Q: A leucine on a loop stands out at this site on TCA17, a TRAPP-associated protein from Saccharomyces cerevisiae.

The target is: MSLRPCFVSLIDESDKPILIYVPNEAENEMNDVLKYNVLSNISLDYFESALVEWHSLDSKPLLKSIFQLEGVSVFAMLIKQTGLKIVIGFEQKSLSGADDEFEAINQIFETVRKIYIRVKCNPLLVSGDEKSIIKSLERKFDELFISTEVEL

The starting minibinder, 92 residues long, is: NSSPLSPSQAIYLFEHPERSQEEVRSGEPFAELDRLVAKYQERFADANSDEEFDRVVDEGQREIRRSNVPERLKRAFLRYLRIGRELVRFFN

The two are predicted to dock like this:
Amino acid sequence: MSLRPCFVSLIDESDKPILIYVPNEAENEMNDVLKYNVLSNISLDYFESALVEWHSLDSKPLLKSIFQLEGVSVFAMLIKQTGLKIVIGFEQKSLSGADDEFEAINQIFETVRKIYIRVKCNPLLVSGDEKSIIKSLERKFDELFISTEVEL
Amino acid sequence: NSSPLSPSQAIYLFEHPERSQEEVRSGEPFAELDRLVAKYQERFADANSDEEFDRVVDEGQREIRRSNVPERLKRAFLRYLRIGRELVRFFN
């Protein structure tokens, strides 16, 4: 069973957006894409709280459910080592609330984090080639999140 | 405006920080190194796991060692690939 986000947002340590990825964006309504951008921007305030623990005692990043708005449940993770912020939204109707669902979401975050590191740490990237990084991330996220069905 | 440096020129400039971009642009590019950089740049982008990434490092290091690229540039290429492996292992 694969759980599919409605958006994936990567934000750098300076709060500059790296990418807001929407699966099958061309098939989405314009208002929904704009909504996801707004939800990503709202999430930035949640990372500033001094009262939230973003890492466990053994320095593992902690997954947080940060808010629900407009039928989307938004989760976040802060990667302290790099300053990367990962924000992923799921349609509430797609969430069952089962105990193993939180772990499934955590695995999506870990996979997204690892993809980012591999793309970012490509040792042969030309310095400052943000377009190549974004293009690679989009390709990898398409492979991860876009359904493939056999058609007759 | 100046043209973009080839990958081999960029590597050379990084290894010789005392040189300017203009000095490097007047030099002859290393076609074999440029081919290997382009090949492995895409191989790294296509990797779907840390294990595959590690394999690409090994393959790239093996291929550069067999090449006719000048030795100083081979050592730089080998080092860049090792650093990439180390960064992925550290952060992942």

How do they meet?

A: That leucine, target L124, lies against binder Q41, F44, F77 and L81. Binder residues 45 to 50 face the basic target residues R118, R139 and K140, while the binder's C-terminus rests near target R113 and I117. All structures and outcomes here come from computation, with no affinity measured. Each candidate is built from the best design so far, the incumbent, and compared with it.

Q: What does N to D at position 92 do?

A: It is predicted to be very harmful. The binder's terminal N92 hydrogen-bonds to target R113 and leans on K114 and I117; with aspartate, no reliable binding arrangement emerges. An acid might seem suited to these basic neighbours, but the neutral amide may matter more than charge.

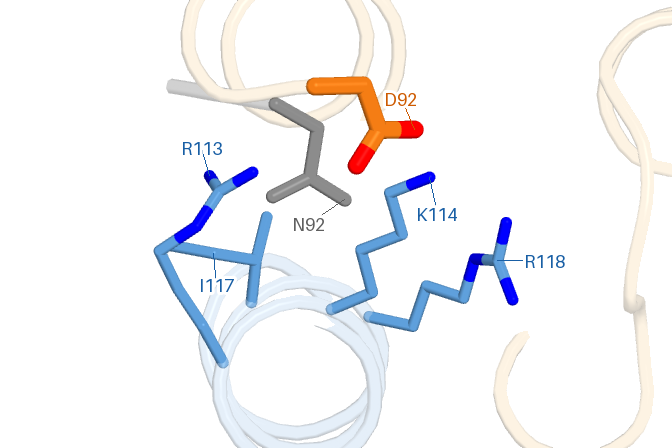
N to D at position 92, with the old side chain gray, the new one orange, and target R113, K114, I117 and R118 blue. In every panel, a dashed line is a polar contact in that particular model; some don't hold up in repeat predictions, and the text doesn't count them.

Q: And A to Q at position 47?

A: This is predicted to be severely harmful. Binder A47, in the loop after helix 3, bonds through its backbone to target K140. The glutamine version cannot be placed with confidence, perhaps because a longer side chain disturbs that loop.

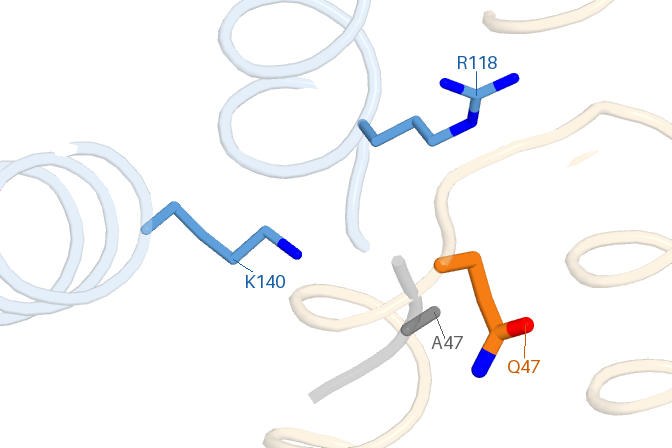
A to Q at position 47, with target R118 and K140.

Q: What about V to I at position 37, Q to R at position 41 and S to T at position 49?

A: Together they are predicted to be helpful, and all enter the incumbent. On binder helix 3, R41 keeps glutamine's hydrogen bonds to target N122 and L124 and its packing against L124. Positions 37 and 49 still only graze target L124 and R118, respectively. Binder N48 gains a backbone hydrogen bond to target R118, but no single substitution can take the credit.

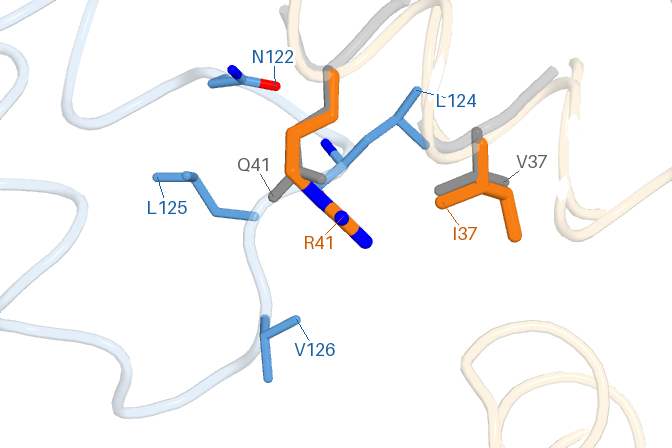
Q to R at position 41 and V to I at position 37, with target N122, L124, L125 and V126.

Q: How does N to R at position 92 fare?

A: It is predicted to be very harmful. Asparagine's hydrogen bonds to target R113 and the K114 backbone give way to an uncertain complex. Since both charges fare badly, this position probably favors a small, neutral polar group.

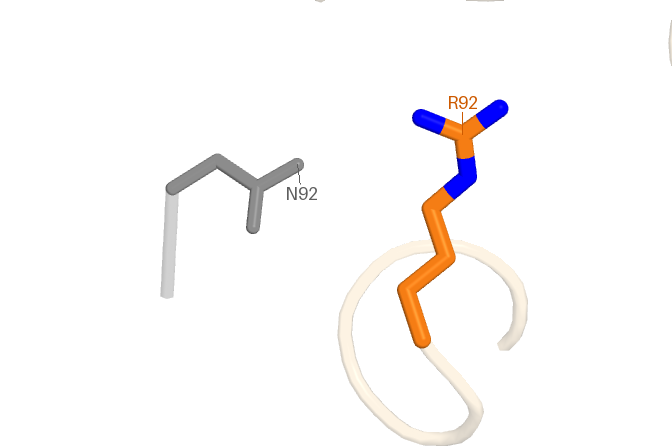
N to R at position 92, with the old binder laid onto the new pose.

Q: Suppose a candidate has I to V at position 37, R to A at position 41 and N to D at position 48?

A: That set is predicted to be strongly harmful, leaving no dependable pose. Alanine removes the long side chain that lies against target L124, and aspartate alters a loop residue that bonds to target R118 and K140. Either could matter; the valine merely restores a starting residue.

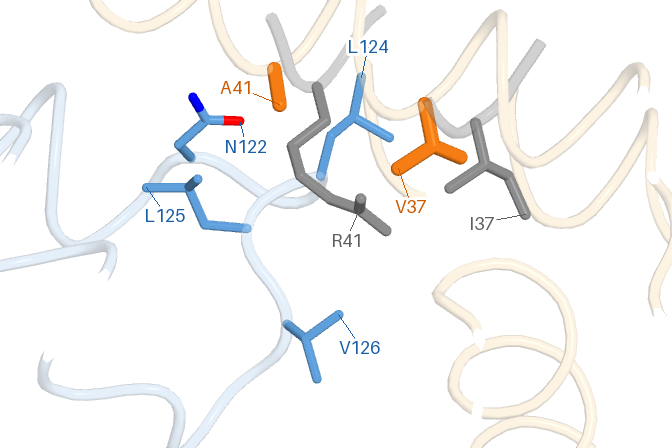
R to A at position 41 and I to V at position 37, with target N122, L124, L125 and V126.

Q: And R to T at position 41 alone?

A: It is predicted to be harmful. Threonine keeps the bond from its own backbone to target N122, but loses both the packing and the hydrogen bond with L124, apparently for lack of reach. Other contacts shift too, with binder F91 leaving target Q81.

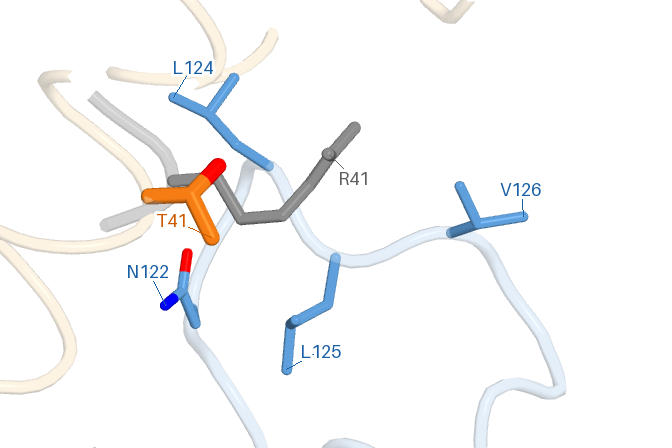
R to T at position 41, beside target N122, L124, L125 and V126.

Q: What comes of F to I at position 44, T to W at position 49 and N to Y at position 92?

A: The combination is predicted to be very harmful, and the binder's placement becomes uncertain. It removes the ring covering target N122, P123 and L124, adds bulk near R118, and replaces the amide that bonds to R113. Their separate costs are unknown.

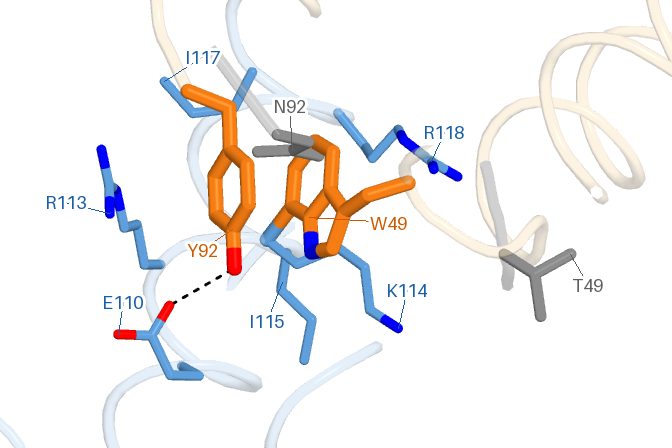
N to Y at position 92 and T to W at position 49, with target residues including R113, K114, I117 and R118.

Q: How about Y to Q at position 80?

A: This substitution is predicted to be helpful and is carried forward. Tyrosine, on binder helix 5, hardly meets target P123, whereas glutamine hydrogen-bonds to its backbone. Proline's backbone offers a carbonyl as an acceptor, which a flexible amide donor plausibly reaches better than a rigid ring.

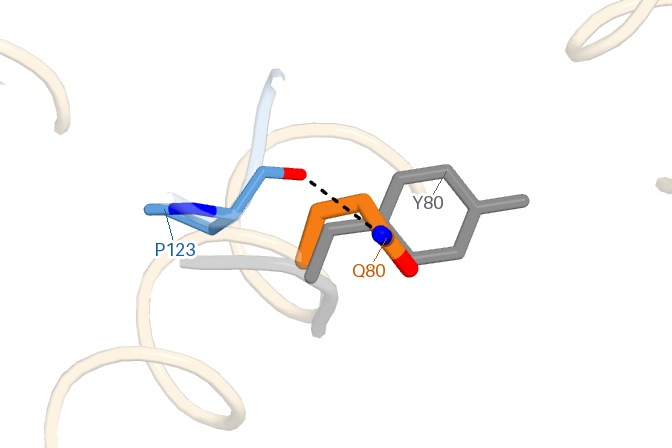
Y to Q at position 80, with target P123.

Q: What happens with A to W at position 45?

A: It is predicted to be harmful. Alanine, on binder helix 3, bonds through its backbone to target R139 and K140. Tryptophan keeps the K140 bond, adds one to S136 and presses against L125, S132, S136 and R139. However, the backbone bond to R139 disappears, as does binder R41's bond to target L124. The bulk may buy new contacts at the expense of better ones.

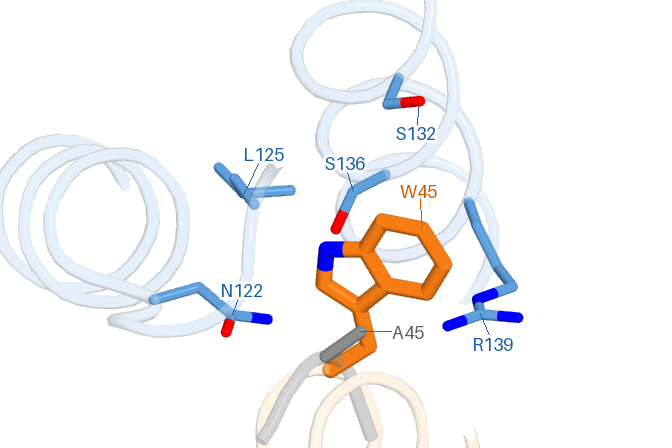
A to W at position 45, with target N122, L125, S132, S136 and R139.

Q: And E to R at position 15 with S to L at position 20?

A: The pair is predicted to be helpful, so both join the incumbent. On binder helix 1, E15 has no lasting target contact, but R15 hydrogen-bonds to the backbone of target T82. Its neighbour F14 now settles against target T82, I117 and K120. Position 20, on helix 2, stays out of steady contact. Recruiting helix 1 may explain the gain, though neither substitution is tested alone.

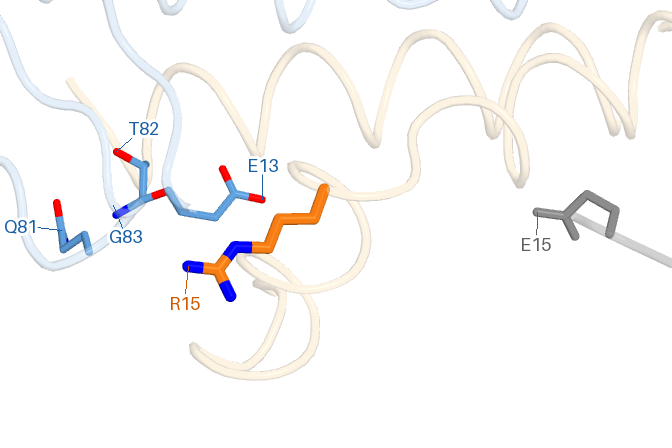
E to R at position 15, with the old binder laid onto the new pose, beside target E13, Q81, T82 and G83.

Q: What of Q to E at position 9 and R to E at position 66?

A: They are predicted to be harmless, with no real change, so the incumbent stays. Neither position, on binder helices 1 and 4, engages the target steadily before or after. Binder R15 loses its bond to target T82, suggesting that bond is dispensable.

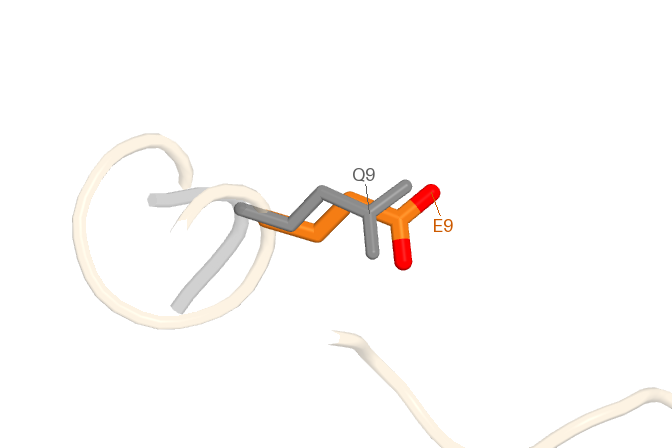
Q to E at position 9 of the binder.

Q: Take F to D at position 30, V to I at position 57 and F to L at position 91. What results?

A: This candidate is predicted to be harmless but no better, and is not kept. Binder position 30 remains off the interface, and I57 only brushes target P123. L91 retains phenylalanine's contacts with target Q81, I117 and R113 but loses T82. Binder I11 now meets target Q81 and T82, possibly compensating.

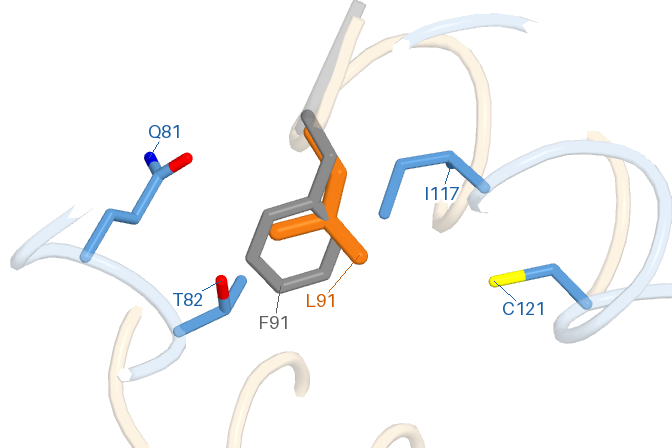
F to L at position 91, with target Q81, T82, I117 and C121.

Q: And G to A at position 84?

A: It is predicted to be harmless, an even trade that leaves the incumbent in place. Glycine, on binder helix 5, skims target C121 and P123; alanine's methyl rests against P123. Gains nearby may be offset by the loss of binder R15's bond to target T82 and binder Q21's bonds to target L125 and S127.

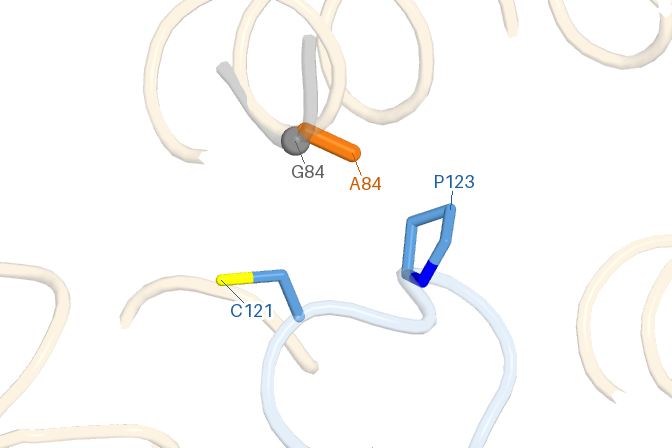
G to A at position 84, with target C121 and P123.

Q: What about R to S at position 15 and R to I at position 25?

A: These are predicted to be harmless, without enough difference to be adopted. Serine gives up the bond to target T82 and only grazes E13. On binder helix 2, I25 turns arginine's faint contact with target V126 into hydrophobic packing against L124 and V126. The effects may cancel, or both may be small.

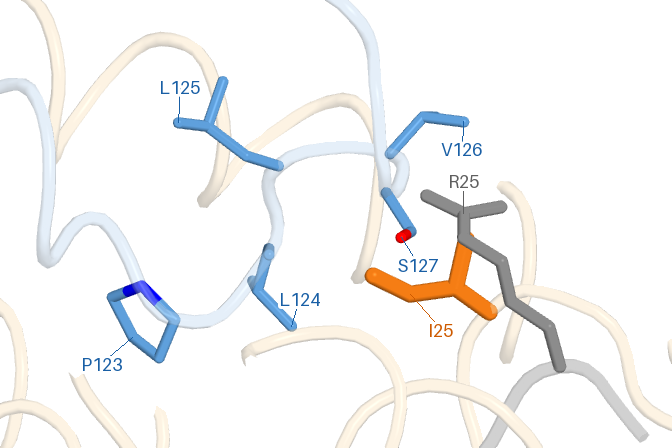
R to I at position 25, with target P123 through S127.

Q: Which design comes out best overall?

A: It is this one: NSSPLSPSQAIYLFRHPERLQEEVRSGEPFAELDRLIAKYRERFADANTDEEFDRVVDEGQREIRRSNVPERLKRAFLRQLRIGRELVRFFN

It carries R15, L20, I37, R41, T49 and Q80, and is predicted to be far better than the start, with a confidently modelled interface.

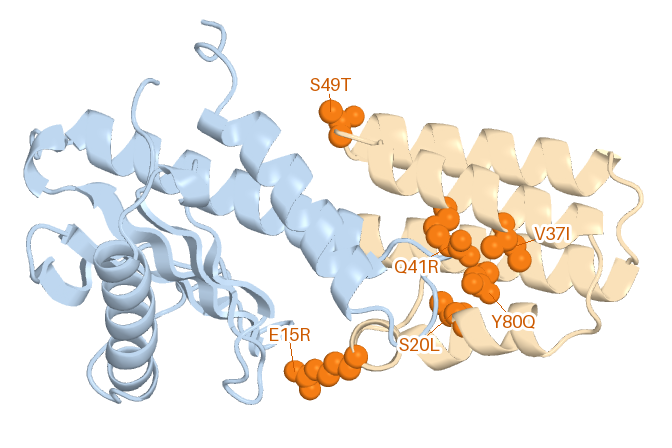
The whole final complex, with the target pale blue, the binder pale orange, and side chains that differ from the start as orange spheres.

Q: So what does this target want from a binder?

A: The predictions favor hydrophobic cover for target L124, supplied by binder I37, F44, F77 and L81, together with polar side chains long enough to reach that loop's backbone, as Q21, R41 and Q80 do. Binder D46 and D50 pair with target R139 and R118, while the binder's backbone from 45 to 47 holds target K140. Binder F14 and F91 cover target I117, and leucine appears tolerable at 91, at least alongside other substitutions.

They also favor keeping alanine at binder positions 45 and 47 and asparagine at 92. The things to avoid are bulk at those alanines, a short side chain at 41, and a charged side chain of either sign at 92.